The target was TnsA endonuclease N-terminal domain-containing protein.

Target sequence: MVKPSERGNYEHPKKSPFSLERYDSGWEKEYMEQLDEDPNVAKWTKNHNIRIPFVDDAGYRKNFEPDFLIEKTDGTKEIHEVKGGHLMNRDTELKMKAGQLFCEARKMKFRLITK

Starting nanobody, numbered sequentially along the chain: EVQLVESGGGLVQPGGSLRLSCAASGRSFSNLVMAWYRQAPGKGRELVAGIGLDGSTNYADSVKGRFTISRDNAKNTLYLQMNSLRPEDTAVYYCAAVELRRLGNTYTFTTDDFYWGQGTLVTVSS

This is the structural model for those sequences.
């Protein structure tokens, strides 16, 4: 398992509009590398202004910022959320539902990515 | 498509034990990340225990040391062994699964890959 606390800069991404993309874990860095080599991906970035509204477990309205905005070579867009650790938890469930609703309204696909 | 059917719930005295089973049918069991959830009256649904593809487990603090999650890939069955039961364990217990698909060196899933059983009631009472 990749350590979630590892942070750094992914320099010279092949398929980002930016010369530098910040990762918040070694796991995200590995995914950036995979995105750069994926023939179905045209562009990707973590540096986006997308905020997804959701209702937390206590009933309060909040927002989360998803990890990746992806543009596929066919022009379609996806939001990918990278998860380490245990997938079957309440946080994942709530954000997954909210991400799906957000994306469906915009003809996008929401995906969770794990290792 | 995956279908999940729970069994093994019932009435038990405090300090007693129960074993819940969840039979999975449909797609490959080996690609499922599975978990048990519970929902007590008047409360939200909470994670009890989970088990990953690699067999790693996690537990809610309230059940750690008393409950054991396990799976039998030959029988396509998930289990929850519940020991030292307390009245606060009273709830409807749900089997849940996420079907993972390979994506390069990673796995991916969406809400369409998330499956729930209909639940089995566990009542812990004198």
């Amino acid at each position: 398992m990749v350590k979630p606390s590892e942070r750094g800069n992914y320099e010279h991404p092949k398929k980002s509009p930016f010369s530098l993309e910040r990762y918040d874990s070694g796991w995200e860095k590995e995914y950036m590398e995979q995105l750069d080599e994926d023939p179905n991906v045209a562009k990707w970035t973590k540096n986006h202004n997308i905020r997804i509204p959701f209702v937390d477990d206590a009933g309060y309205r909040k927002n989360f910022e998803p990890d990746f905005l992806i543009e596929k070579t066919d022009g379609t867009k996806e939001i990918h959320e990278v998860k380490g650790g245990h997938l079957m938890n309440r946080d994942t469930e709530l954000k997954m539902k909210a991400g799906q609703l957000f994306c469906e309204a915009r003809k996008m696909k929401f995906r969770l990515i794990t290792k | 498509e995956v279908q999940l059917v729970e069994s093994g719930g019932g009435l038990v005295q405090p300090g007693g034990s129960l074993r819940l089973s969840c039979a999975a049918s449909g797609r490959s069991f080996s690609n499922l990340v599975m978990a048990w959830y519970r929902q007590a009256p008047g409360k939200g649904r909470e994670l009890v225990a989970g088990i990953g593809l690699d067999g790693s487990t996690n537990y809610a603090d309230s059940v750690k040391g008393r409950f054991t999650i396990s799976r039998d890939n030959a029988k396509n069955t998930l289990y929850l062994q519940m020991n030292s039961l307390r009245p606060e364990d009273t709830a409807v217990y749900y089997c849940a699964a996420v079907e993972l698909r390979r994506l390069g060196n990673t796995y991916t899933f969406t809400t369409d890959d998330f499956y729930w059983g209909q639940g089995t009631l566990v009542t812990v009472s004198s």

Nothing was tested at the bench; all structures and effects on binding are computed predictions.

## Variant 1: A96->M and L100->W

With A96->M and L100->W in the binder's CDR3, predicted binding diminished relative to the starting baseline. A96 had only grazed target M88, while L100 had rested against target T114. The mutant could not be placed reliably on the target. Both side chains grew, so crowding was a plausible cause, but neither mutation could be blamed individually.

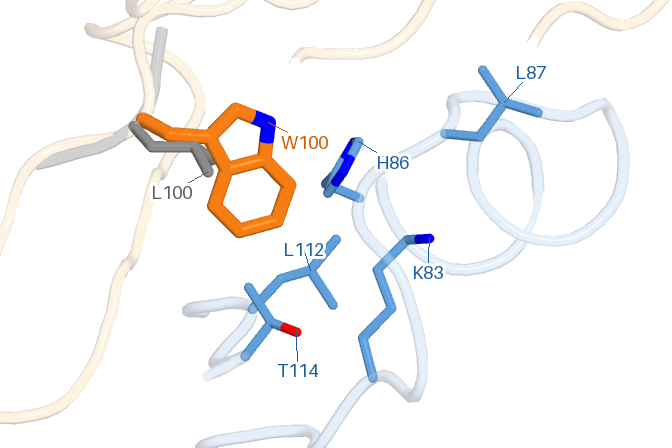
L100->W near target H86, L87 and T114, with the old side chain gray, the new one orange and target residues blue. Dashes in these pictures mark polar contacts in a single prediction; only those that persist from model to model count as bonds in the text.

## Variant 2: Y107->L and T110->F

Y107->L with T110->F made for a worse predicted binder. Y107 had lain against target T114 and K115, sharing a backbone hydrogen bond with the former, and T110 had contacted target R111. The pair removed one aromatic ring and added another along this target strand, but no dependable complex emerged to show which mattered.

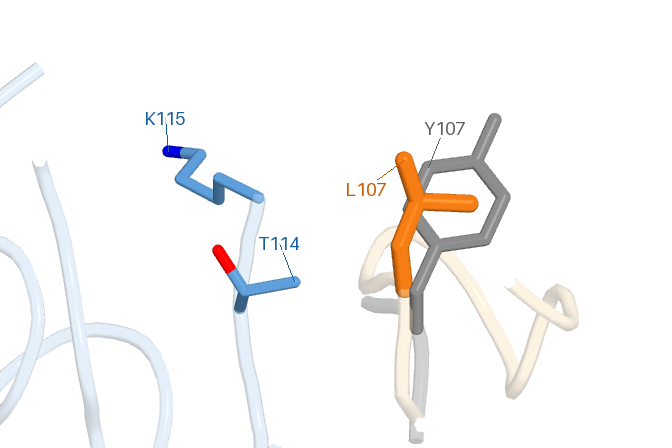
Y107->L beside target T114 and K115.

## Variant 3: R101->D

R101->D undermined the modelled interaction. Binder R101 had sat near target R111, so swapping a positive charge for a negative one might have relieved repulsion. Instead, the binding geometry became uncertain, and the contacts did not explain why.

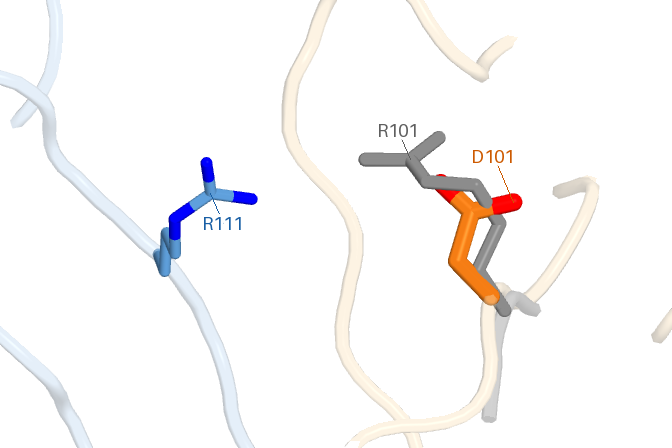
R101->D beside target R111.

## Variant 4: L100->N

The L100->N variant was one to drop, with weaker computed binding. Asparagine is close to leucine in size but polar, which suggested that the contact with target T114 benefited from a hydrophobic side chain. There was no trustworthy structure of the variant to confirm this.

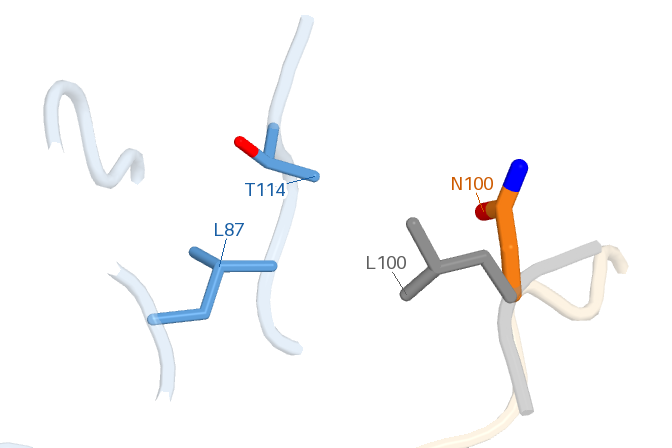
L100->N laid onto the baseline pose, with target L87 and T114.

## Variant 5: T110->W and T111->S

The variant carrying T110->W and T111->S was expected to bind more weakly than the baseline. T110 had touched target R111, and T111 had nestled against target M96 and Q100, hydrogen bonding to the latter. Tryptophan may have been too bulky here, but with two mutations and no reliable placement, the cause stayed open.

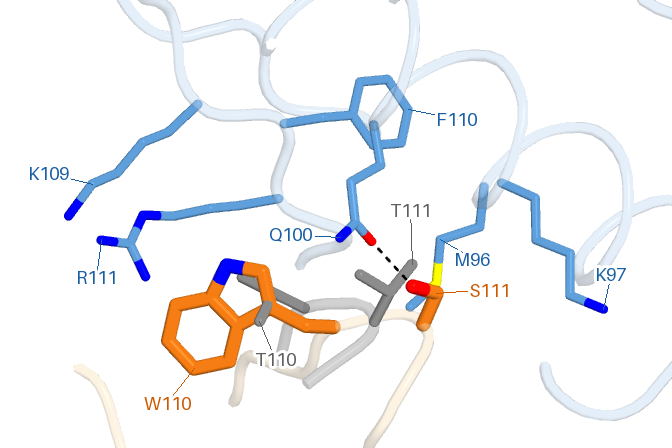
T110->W and T111->S among target M96, Q100, K109 and R111.

## Variant 6: G104->N and T108->Q

In the mutant with G104->N and T108->Q, predicted binding fell. G104 had only brushed target Q34, while T108 had hydrogen bonded to the backbone of target L112. The model settled on no clear arrangement. Losing glycine's flexibility or putting a longer side chain against the strand could each have contributed.

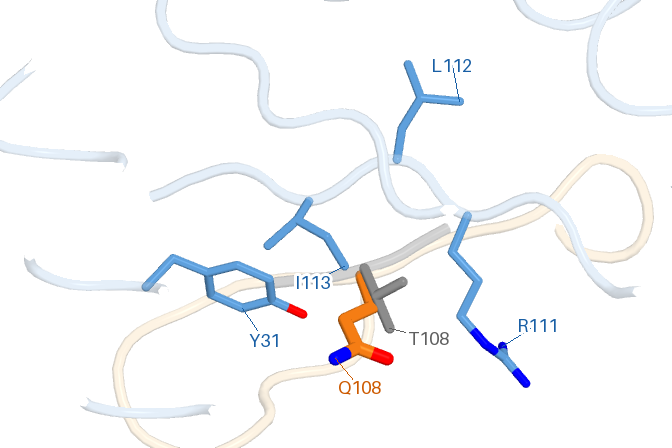
T108->Q near target Y31, R111, L112 and I113.

## Variant 7: L100->P and Y107->F

Together, L100->P and Y107->F made for a poorer binder in the model. Both original residues had leaned on target T114, and Y107 also reached target K115. Proline restricts the backbone, and phenylalanine lacks tyrosine's hydroxyl. These effects could not be separated, and the new contacts were too uncertain to read.

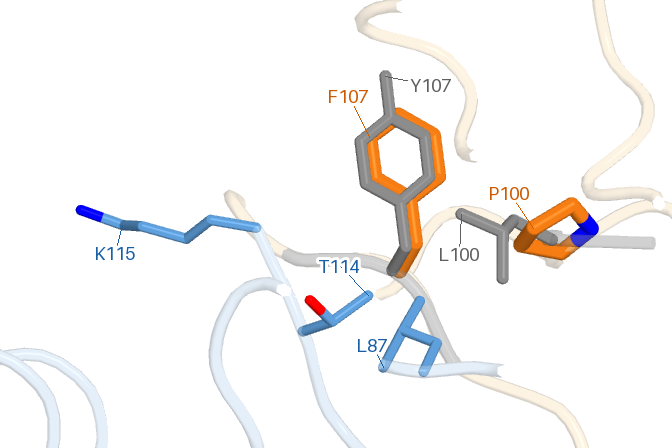
L100->P and Y107->F with target L87, T114 and K115.

## Variant 8: L103->N

L103->N left the predicted interaction essentially undisturbed. This position hydrogen bonded to target Q34 through its own backbone both before and after, which probably explained why the side chain mattered little. The starting design remained the baseline.

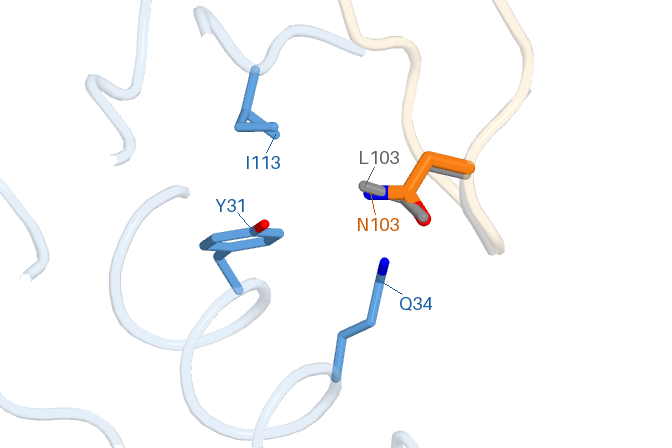
L103->N near target Y31, Q34 and I113.

## Variant 9: G52->N and F114->L

The variant with G52->N and F114->L was a keeper, predicted to bind better. In CDR2, G52 had made no steady contact, whereas asparagine reached target H86, resting against it and forming a hydrogen bond. In CDR3, F114 had touched target M88 and M96, and leucine retained the latter contact. The added CDR2 contact was an appealing explanation, though neither mutation was tried alone. Both entered the baseline.

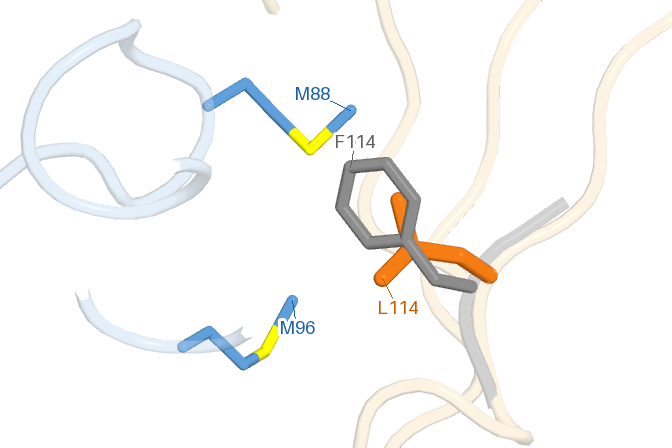
F114->L beside target M88 and M96.

## Variant 10: N58->T and T111->A

Adding N58->T and T111->A gave stronger expected binding than the baseline. N58 had contacted and hydrogen bonded to target H86, while threonine sat against target L87 instead. A111 kept the packing against target M96 and Q100 and bonded to the latter through its backbone, so a hydroxyl seemed dispensable there.

Elsewhere, binder Y37 gained a hydrogen bond to the backbone of target M88, and binder D112 gained one to target Q100. Binder N52 lost its hydrogen bond, and binder A35 and T110 loosened from target M88 and R111, respectively. The benefit may have come from this broader resettling. Both mutations were carried forward.

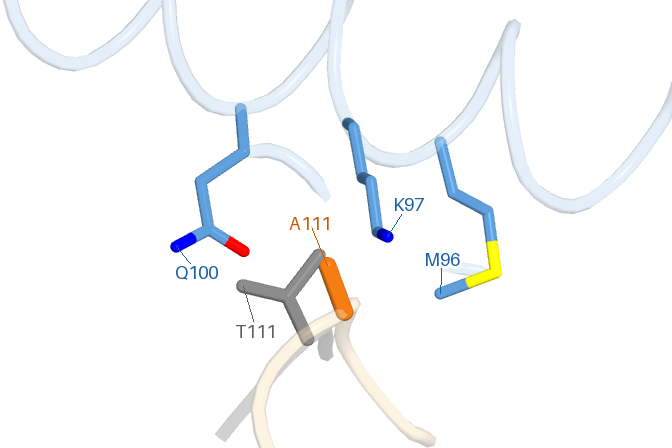
T111->A beside target M96, K97 and Q100.

## Variant 11: T106->V and F109->L

With T106->V and F109->L, computed binding was roughly preserved. Valine gave up threonine's hydrogen bond to target Q34 but still touched it, along with target W27, Y31 and I113. L109 kept its backbone pairing with target L112 and its contact with target M96, but lost target M88 and T114. Binder W116 picked up target M88, perhaps compensating. Neither mutation was kept.

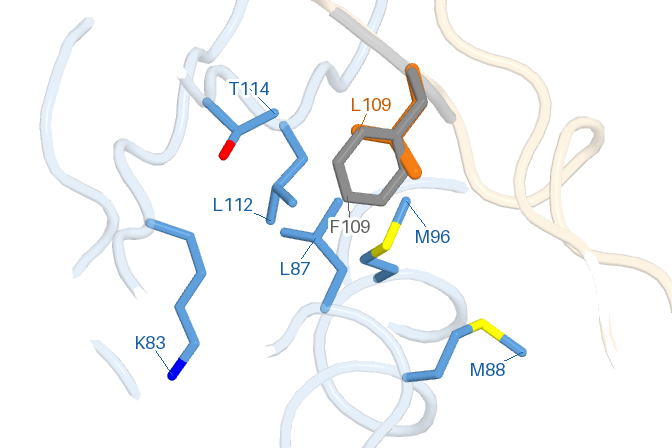
F109->L among target M88, M96, L112 and T114.

## Variant 12: T110->W and L114->F

T110->W with L114->F made for a far worse predicted binder. In the baseline, T110 had only skimmed the target around K109 to R111, and L114 had contacted target M88. No credible complex was obtained. Phenylalanine had been accommodated at 114 earlier, and every variant with an aromatic at 110 had fared worse, so suspicion fell on tryptophan, although it was never isolated.

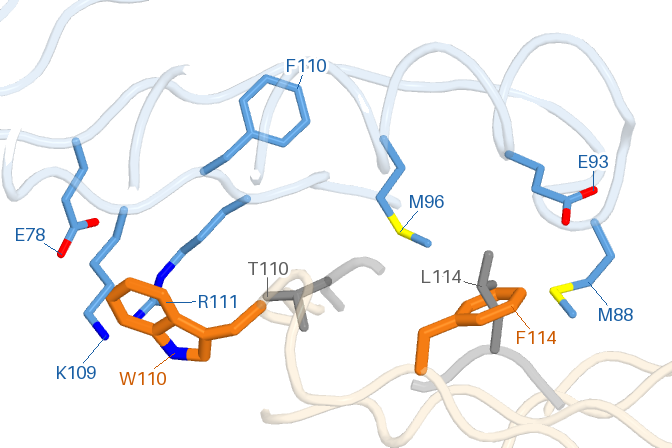
T110->W and L114->F near target M88, M96, K109 and R111.

## Variant 13: T108->M

Due to T108->M, the modelled interaction weakened. Methionine lay against target R111 and I113 but lost threonine's hydrogen bond to the backbone of target L112. The extra packing apparently did not pay for either the missing bond or the fit of a longer side chain beside the strand.

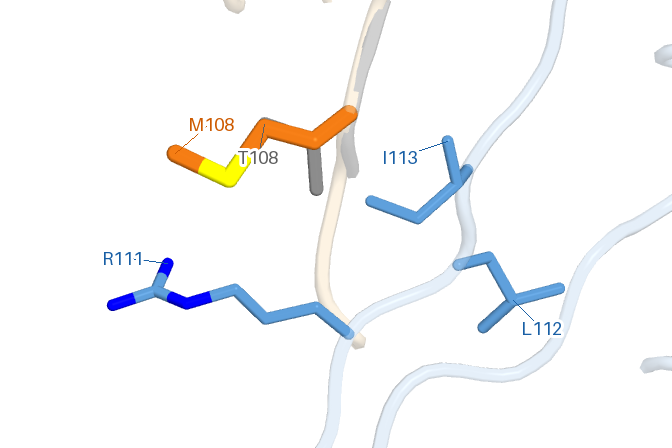
T108->M beside target R111, L112 and I113.

## Variant 14: Y107->D

The Y107->D variant was a clear drop, with far weaker predicted binding. Aspartate hardly reached target T114 and K115, and the backbone hydrogen bond to the former disappeared. The binder shifted, gaining some contacts but losing hydrogen bonds to target M88 and Q34 and packing with target W27. Tyrosine's broad ring had probably helped hold the backbone pairing in place, which a short, charged side chain could not do.

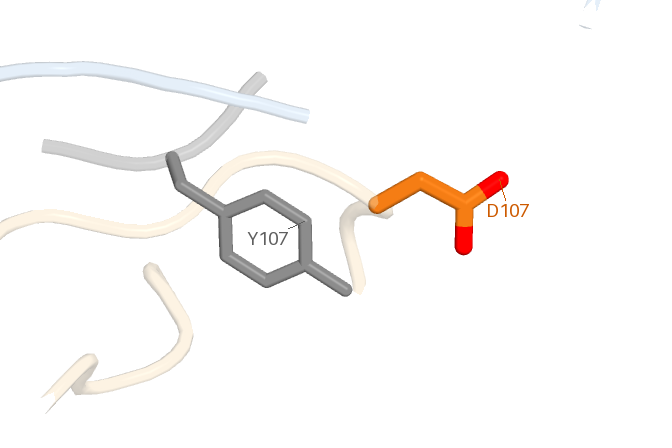
Y107->D with the old binder laid onto the new pose and no target residue close enough to draw.

## Variant 15: T106->F

The T106->F variant was expected to bind more strongly than the baseline. Threonine had touched target W27, Y31 and I113 and hydrogen bonded to target Q34. Phenylalanine lost that bond but packed against all of these, plus target E30, T114 and K115. Binder L103 also gained contact with target Y31, and binder T110 with target R111. Since the valine-containing variant had been neutral, the ring's reach between helix and strand likely mattered more than hydrophobicity alone. The mutation joined the baseline.

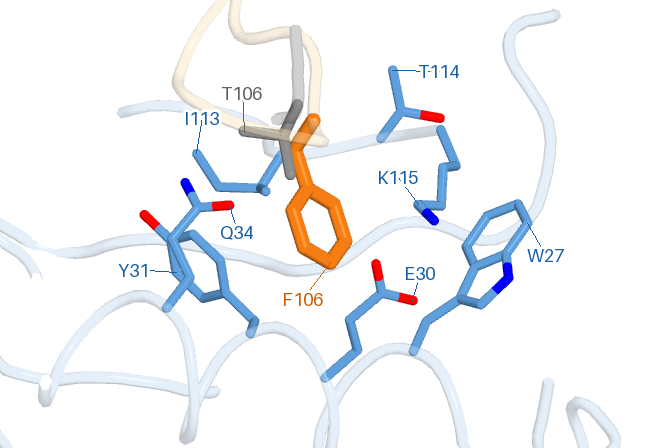
T106->F among target W27, E30, Y31, Q34, I113, T114 and K115.

## Variant 16: T108->A and F109->L

In the mutant with T108->A and F109->L, predicted binding stayed about level. Alanine lost the hydrogen bond to target L112, while L109 kept its backbone pairing there and binder W116 again took up target M88. Binder A111 gained target K97, but contacts with target H86, L87 and R111 were lost. Tolerance of alanine suggested that length, more than the missing bond, had been the trouble with methionine at 108. The baseline was unchanged.

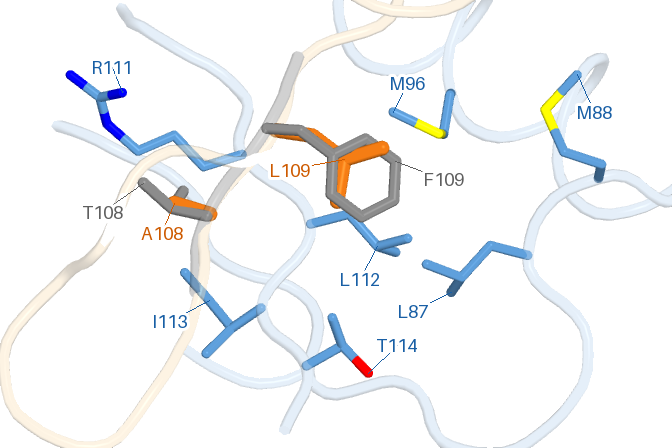
T108->A and F109->L near target M88, M96, R111 and L112.

## The best design and what the predictions favored

Variant 15 was the best overall, carrying G52->N, N58->T, T106->F, T111->A and F114->L. Its predicted binding was far better than the start's, with moderate confidence in the modelled interface.

Final sequence: EVQLVESGGGLVQPGGSLRLSCAASGRSFSNLVMAWYRQAPGKGRELVAGINLDGSTTYADSVKGRFTISRDNAKNTLYLQMNSLRPEDTAVYYCAAVELRRLGNFYTFTADDLYWGQGTLVTVSS

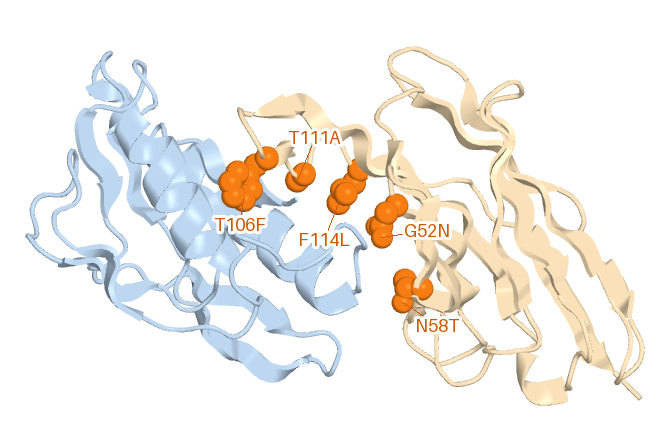
The whole complex, with the target pale blue, the binder pale orange and side chains that differ from the start as orange spheres.

The predictions favored a CDR3 paired along the target strand, with the backbones of binder Y107 and F109 bonded to target T114 and L112. The clearest single gain was phenylalanine at 106, against target W27 and Y31. Tyrosine suited 107, a small residue suited 108, and 109 accepted either phenylalanine or leucine.

Around that core, binder Y37, V98, F109, A111 and L114 supplied hydrophobic cover for target M88 and M96. Binder N52 and T58 met target H86 and L87, while binder D112 and W116 hydrogen bonded to target Q100 and E93. The preferences at 52, 58, 111 and 114 rested on paired mutations.

The predictions argued against aspartate at binder 101 or 107, asparagine in place of L100, and methionine at 108. Less certainly, because they came in pairs, they also disfavored tryptophan or proline at 100, glutamine at 108 and bulky aromatics at 110.